Mutating a minibinder against thiamine kinase

The target is thiamine kinase from Enterobacteriaceae, possibly just one domain of it.

Target sequence: MLGDGDIALELAAVWVEDERQRRQLANAYAARARIDARLLWRQIRLWQPWVIMLKAGWFEYRWRQTGEQQFIRLADETWRQLR

Starting binder sequence: MEEELAELFRAIAAAGFSDEERIARMRRRMGRFMRELKRVSESASSSKKKKIARVFRKMEDILESSSDGSSENAIEIFEELFRLFAKLINIIFD

In silico complex, binder last:
């Protein structure tokens, strides 16, 4: 499922410094693929909360494996992104 | 989802849903998802609306049957809701 060809899920999962970068990537992809950029962005936005929850869980999982405080801080930060 | 990926998914979900506060956030976000998707589905064709309604009913049943807040139950809920959500996206945007 993850990364196997659902471009909206893949674009939702890409690490970006801010959401403008994600939108720029999505627009560039839509232009090249000749698909509706607005519909692609809607799909990406629908996937984003799932991605945020998975990333937060990944950081907490790493914290449980390693004991490193950076992971629990990253998990908390990621959870705060969930609106 | 492959068996190995499913196990990793469960481990990640268990870690992320290890306390009552995170479970409550997941449930609130699911409520907002369902309201948002209902609005998006209003313009869908009659055949899509029927398929969407069936998936929504399954999601509602899961959320209603899972009100006890346990982390084990939350993991099962999260996995099934993820699968159903992917199905909804495929129906809406096919």
């Amino acid at each position: 499922m993850l990364g196997d060809g659902d471009i909206a899920l893949e674009l939702a999962a890409v690490w970006v410094e801010d959401e403008r970068q994600r939108r720029q990537l999505a627009n560039a992809y839509a232009a090249r693929a000749r698909i509706d950029a607005r519909l692609l962005w809607r799909q990406i936005r629908l996937w984003q909360p799932w991605v945020i929850m998975l990333k937060a869980g990944w950081f907490e999982y790493r914290w449980r494996q390693t004991g490193e405080q950076q992971f629990i801080r990253l998990a908390d930060e990621t959870w705060r992104q969930l609106r | 989802m492959e068996e190995e990926l499913a196990e990793l998914f469960r481990a990640i979900a268990a870690a992320g849903f290890s306390d009552e506060e995170r479970i409550a956030r997941m449930r609130r976000r699911m409520g907002r998802f369902m309201r948002e998707l209902k609005r998006v589905s209003e313009s869908a064709s009659s055949s899509k609306k029927k398929k969407i309604a069936r998936v929504f009913r399954k999601m509602e049943d899961i959320l209603e049957s899972s009100s006890d807040g346990s982390s084990e139950n939350a993991i099962e809920i999260f996995e099934e809701l993820f699968r159903l959500f992917a199905k909804l996206i495929n129906i809406i945007f096919d």

All structures and binding effects here were computed by a predictive model, not measured.

The first candidate was Leu8Tyr/Phe85Leu. Binder Leu8 only grazed target Tyr61, while Phe85 lay against the target's Leu46, Trp47 and Trp50. It was a far poorer predicted binder than the starting design and could not be placed reliably on the target. Leucine offers those tryptophans less surface than a phenyl ring, which may have mattered, though the bulkier Tyr8 could also have contributed.

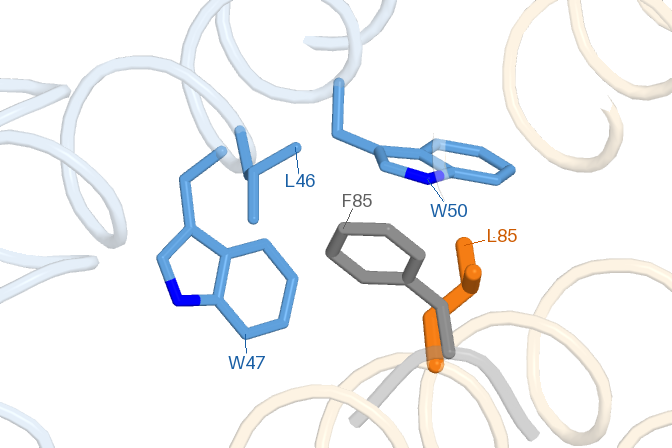
Phe85Leu beside target Leu46, Trp47 and Trp50, with the old side chain gray, the new one orange and target residues blue. Throughout, dashed lines are the polar contacts of just the one model drawn; the discussion ignores those that don't recur across predictions.

Phe9Leu/Ile89Val changed binder residues that touched target Leu54 (Phe9) and Leu46 and Trp47 (Ile89). It was predicted to bind more weakly than the starting design, with an uncertain binding mode. Both mutations shortened hydrophobic side chains, so looser packing was a plausible cause.

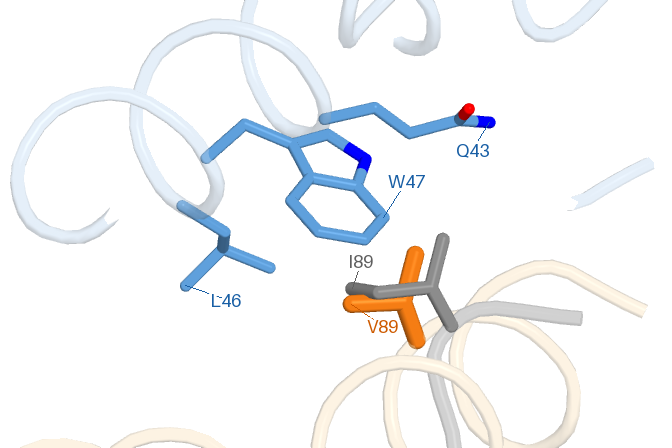
Ile89Val with target Gln43, Leu46 and Trp47.

Next came Ala11Val/Arg22Lys/Glu36Asn/Phe78Ile. Binder Ala11 touched target Tyr61, and Arg22 formed salt bridges with Glu60 and Asp76 while resting on Trp79. Glu36 lay against target Leu46, and Phe78 against Trp50, Met53 and Leu54. The result was a much poorer predicted binder. With no dependable structure of the complex, the loss could not be traced to any one mutation.

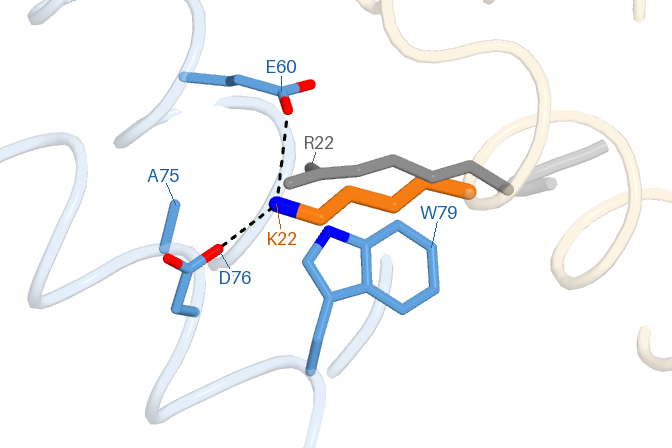
Arg22Lys with target Glu60, Ala75, Asp76 and Trp79.

In Phe17Gly/Ser18Gln/Val40Trp/Leu81Tyr, the original Phe17 covered target Met53 and Trp79, Ser18 hydrogen-bonded to Arg64, Val40 touched Arg42, and Leu81 touched Trp50. This candidate was predicted to bind far more weakly, and its position was unresolved. Deleting a ring at one site while adding bulky rings at two others could have produced both a gap and crowding.

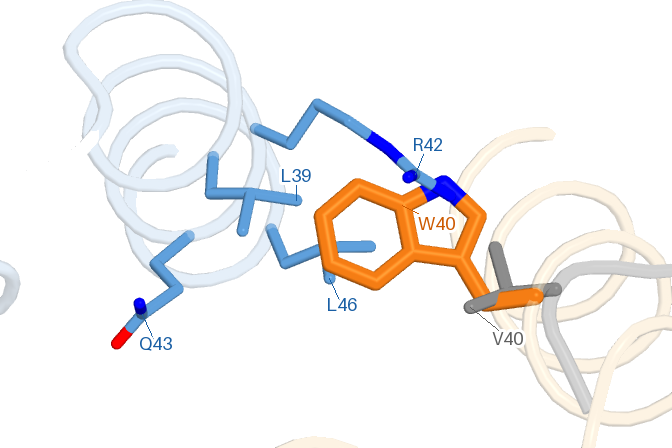
Val40Trp, laid onto the earlier design's pose, with target Leu39, Arg42, Gln43 and Leu46.

Ala11Lys replaced only the binder's loop alanine that touched target Tyr61. It was a better predicted binder than the starting design and became the running best. Lys11 itself held no consistent contact with the target. Elsewhere, binder Met26 reached target Trp79, Val40 switched from Arg42 to Leu46, Ser43 gained a hydrogen bond to Arg42, and Ala86 left Trp47. The benefit may have been indirect, since the lysine's own contacts did not explain it.

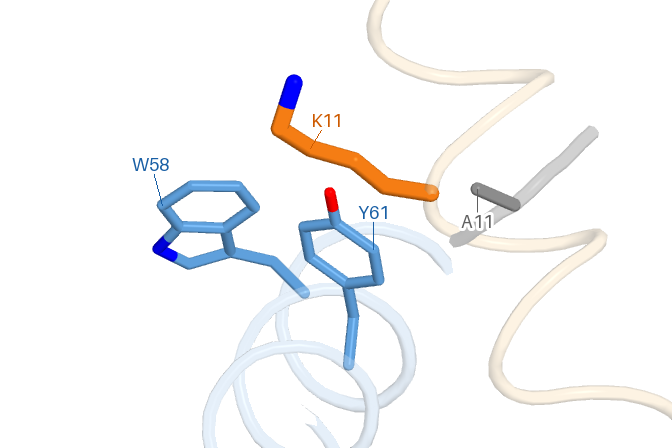
Ala11Lys with target Trp58 and Tyr61.

Met26Val/Arg29Thr was built on that design. Binder Met26 touched target Met53 and Trp79, and Arg29 ran along Pro49, Leu82 and Arg83. The pair was predicted to bind much more weakly than the running best, and no trustworthy arrangement emerged. Two short, branched side chains on neighboring helical turns may together have cost too much reach or helix stability.

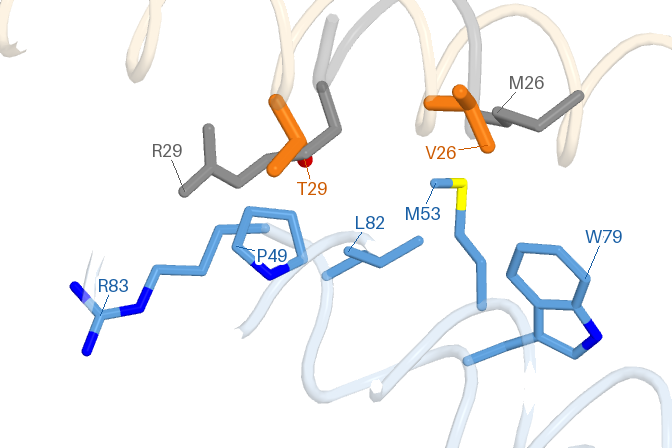
Arg29Thr and Met26Val with target Pro49, Met53, Trp79, Leu82 and Arg83.

Lys11Leu/Ala15Gln/Arg22Lys/Phe85Asn followed. Binder Lys11 had no regular partner, and Ala15 brushed target Glu60, Tyr61 and Arg64. Arg22 still met Glu60, Asp76 and Trp79, and Phe85 met Leu46, Trp47 and Trp50. This was a far poorer predicted binder. Leu11 picked up target Tyr61 and Gln15 hydrogen-bonded to Arg64, but Lys22 lost Asp76 and Asn85 kept only Trp50. The contacts gained with Ala11Lys also vanished. A small polar amide on a hydrophobic patch was a likely liability, though it was not tested alone.

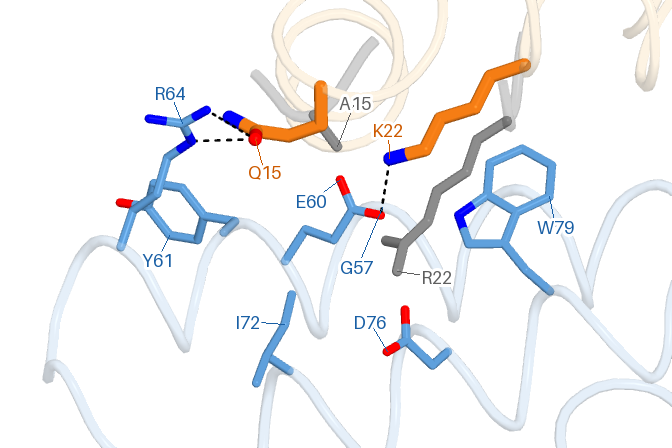
Arg22Lys and Ala15Gln with target Glu60, Tyr61, Arg64, Asp76 and Trp79.

Met30Ala/Arg32His altered the binder methionine resting on target Trp50 and the arginine hydrogen-bonded to the backbone of target Arg83. It was predicted to bind far more weakly, without a credible binding mode. Alanine may have left the tryptophan uncovered, and histidine may have been too short to reach that backbone.

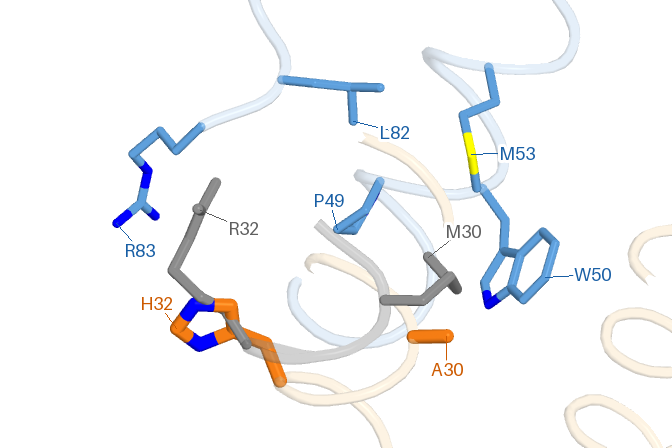
Met30Ala and Arg32His with target Pro49, Trp50, Met53, Leu82 and Arg83.

Phe33Ile/Phe85Ser replaced two binder rings that both touched target Leu46 and Trp50, with Phe33 also meeting Pro49 and Phe85 meeting Trp47. The candidate was a poorer predicted binder than the running best. Ile33 kept Pro49 and Trp50, while Ser85 kept only Trp50. Binder Ala86 regained Trp47, but neither mutated position reached Leu46 any longer, so thinner coverage of this patch probably contributed.

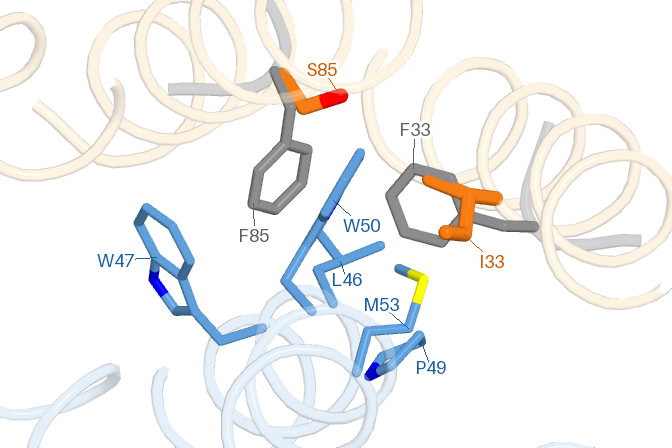
Phe33Ile and Phe85Ser with target Leu46, Trp47, Pro49, Trp50 and Met53.

Then came Lys11Glu/Arg29Glu/Phe33Asn/Phe78Ile. Binder Lys11 lacked a stable contact, Arg29 lay along target Pro49, Leu82 and Arg83, Phe33 covered Leu46, Pro49 and Trp50, and Phe78 by now only skimmed Trp50. It was predicted to bind about as tightly as the running best, which stayed in place. Glu11 remained unengaged, Glu29 kept only Leu82, and Ile78 stayed marginal. Asn33 hydrogen-bonded to target Trp50 and the backbone of Leu46, perhaps offsetting the lost ring and the loss of binder Arg32's bond to Arg83. In this combination, neither a positive charge at 11 nor a ring at 33 was essential.

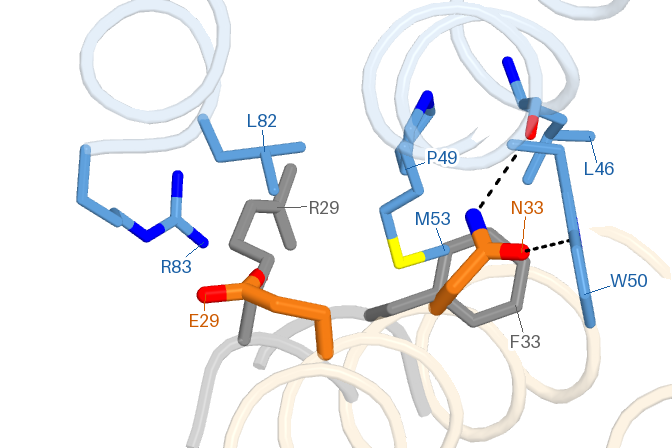
Phe33Asn and Arg29Glu with target Leu46, Pro49, Trp50, Leu82 and Arg83.

In Arg25Ile/Met26Val/Phe33Ile/Phe82Tyr, the outgoing Arg25 made only glancing contact with target Trp79, Arg80 and Leu82. Met26 touched Met53 and Trp79, Phe33 touched Leu46, Pro49 and Trp50, and Phe82 touched Trp47 and Trp50. Predicted to bind more tightly, this candidate became the running best, carrying Lys11 along. Ile25 settled against target Trp79, Leu82 and Arg83. Val26 and Tyr82 kept their predecessors' partners, and Ile33 gave up Leu46. Firmer nonpolar contact at 25 was a plausible source of the gain, but no variant isolated it. Val26 and Ile33 had both appeared in poorer candidates, so their partner mutations or context seem to have mattered there.

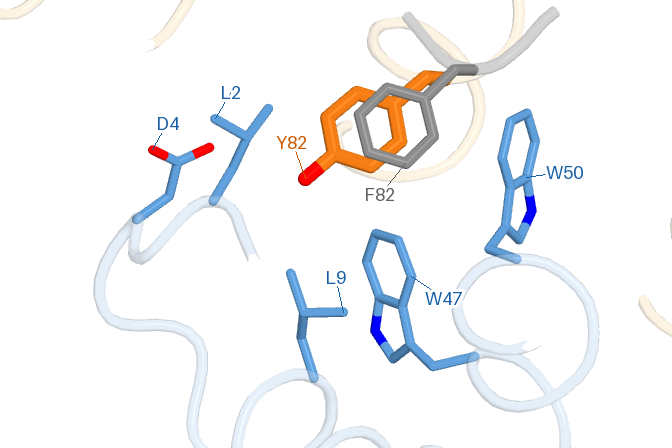
Phe82Tyr with target Leu2, Asp4, Leu9, Trp47 and Trp50.

Leu37Phe/Phe85Leu was made on this new background, where binder Leu37 touched target Leu46 and Phe85 still spanned Leu46, Trp47 and Trp50. It was a much poorer predicted binder and had no well-defined placement. Adding a ring at 37 apparently could not make up for removing the one at 85, and may itself have caused crowding.

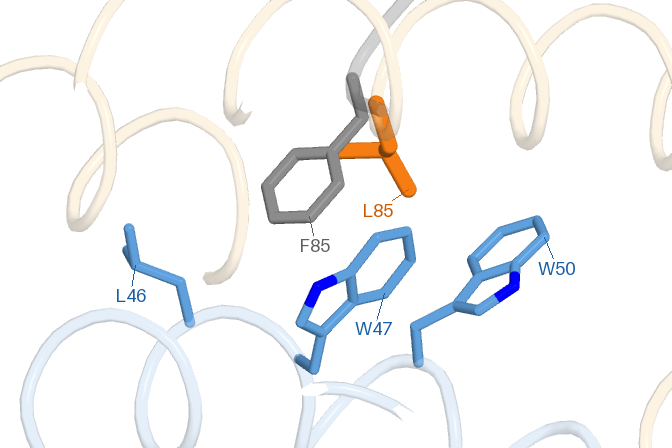
Phe85Leu with target Leu46, Trp47 and Trp50.

Phe9Leu/Leu37Lys/Leu81Ile/Ile89Ala changed four hydrophobic binder residues. Phe9 touched target Leu2 and Leu54, Leu37 and Ile89 both touched Leu46, and Leu81 lightly met Trp50. The combination was predicted to bind far more weakly, and the modelled complex was unreliable. One possible reason was that target Leu46 would face a charged group on one side and a gap on the other.

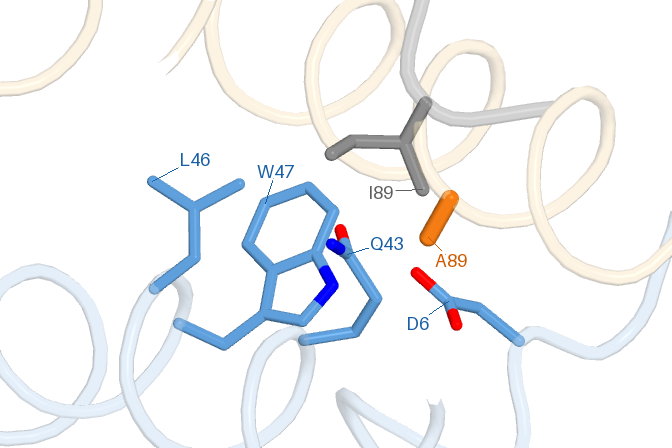
Ile89Ala with target Asp6, Gln43, Leu46 and Trp47.

Arg22Lys was then tested alone. In the running best, binder Arg22 formed a salt bridge with target Glu60 and leaned on Trp79. The mutant was neither a better nor a poorer predicted binder to any clear degree, and arginine was retained. Lys22 preserved both interactions, suggesting that either long, positive side chain could serve here. That also made it a less likely culprit in the earlier candidates containing it, although their backgrounds differed.

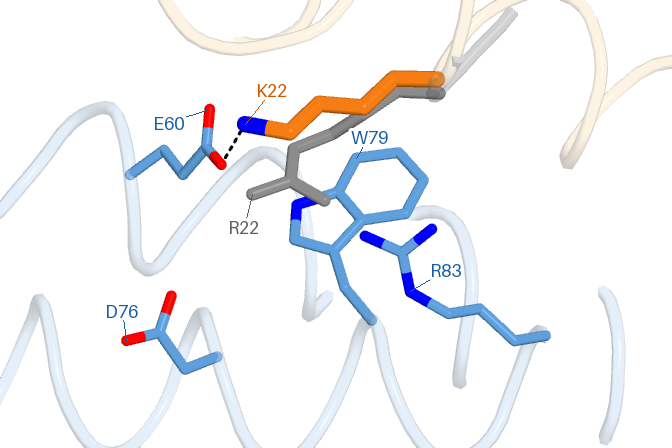
Arg22Lys with target Glu60, Asp76, Trp79 and Arg83.

Phe85Tyr/Ala86Phe enlarged adjacent binder residues, with Phe85 lying against target Leu46, Trp47 and Trp50 and Ala86 against Trp47. It was a far poorer predicted binder, whose orientation could not be established. A buried hydroxyl at 85 or an extra ring at 86 might have disrupted an already close fit.

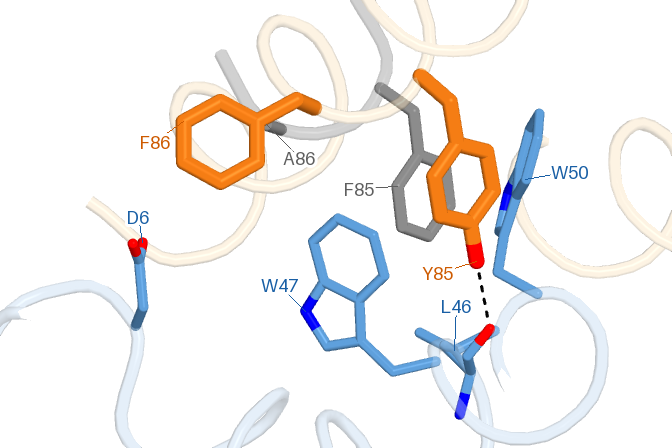
Phe85Tyr and Ala86Phe with target Asp6, Leu46, Trp47 and Trp50.

Ile12Pro/Met30Ile changed a binder loop residue that touched target Leu54, Gly57 and Trp58, plus the methionine on target Trp50. It was predicted to bind more tightly and became the running best. The binding arrangement shifted. Pro12 now lay against target Trp63 and Arg64, with a backbone hydrogen bond to Arg64, while Ile30 stayed on Trp50. Binder Met1 and Glu4 took over Leu54 from Phe9, and Met1 also reached target Leu9. Proline restricts the backbone and may have favored a different loop shape, though its effect was not separated from that of Ile30.

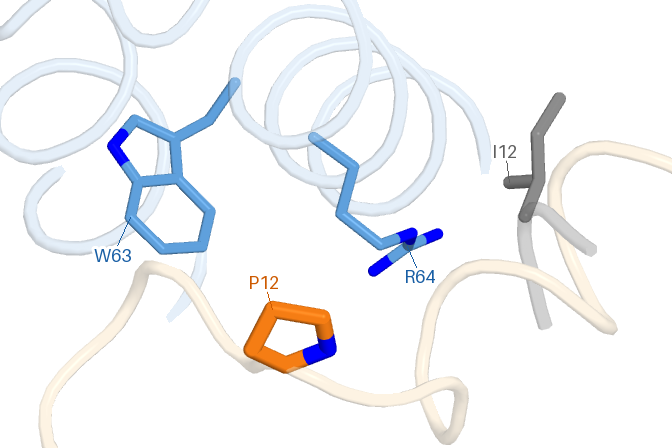
Ile12Pro, with the old binder laid onto the new pose, beside target Trp63 and Arg64.

That candidate was the overall best, a far better predicted binder than the start, with a confidently modelled interface. It carried Ala11Lys/Ile12Pro/Arg25Ile/Met26Val/Met30Ile/Phe33Ile/Phe82Tyr.

Final binder sequence: MEEELAELFRKPAAAGFSDEERIAIVRRRIGRIMRELKRVSESASSSKKKKIARVFRKMEDILESSSDGSSENAIEIFEELYRLFAKLINIIFD

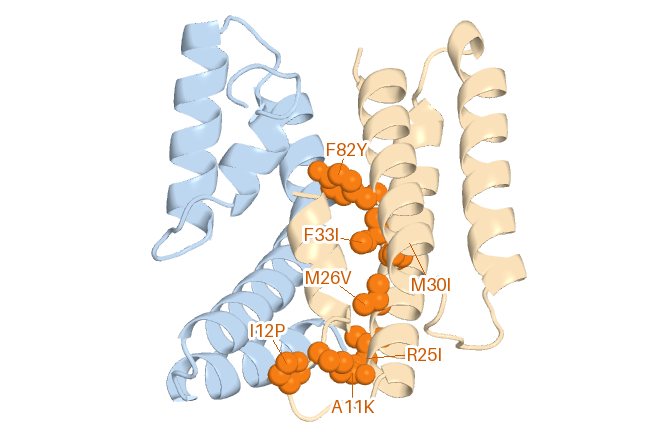
The whole final complex, with the target pale blue, the binder pale orange and side chains that differ from the start as orange spheres.

Taken together, the predictions favored close hydrophobic coverage of target Leu46, Trp47, Pro49 and Trp50. The binder supplied it with aliphatic side chains at 30, 33, 37 and 89, aromatic rings at 82, 85 and 93, and a small alanine at 86. Every candidate that replaced Phe85 was a poorer predicted binder, although each carried other mutations too. Around target Trp79 and Leu82, the favored design used Phe17 and the branched Ile25 and Val26.

The favored polar contacts were a long positive side chain at binder position 22 for target Glu60, and arginines at 29 and 32 reaching the backbone of target Gln81 to Arg83. The binder's first helix covered target Met53, Leu54 and Gly57, mainly with leucines at 5 and 8, and its Glu7 paired with Arg64. The loop containing Pro12, Ala14, Ala15 and Gly16 offered backbone hydrogen bonds to target Arg64, Glu60 and Asp76, and a charged residue suited position 11.

With the caveat that most mutations came in groups, the predictions argued against shrinking binder positions 85 and 89, cutting 17 or 30 down to glycine or alanine, putting a charge at 37, and adding large rings at 37, 40 or 86.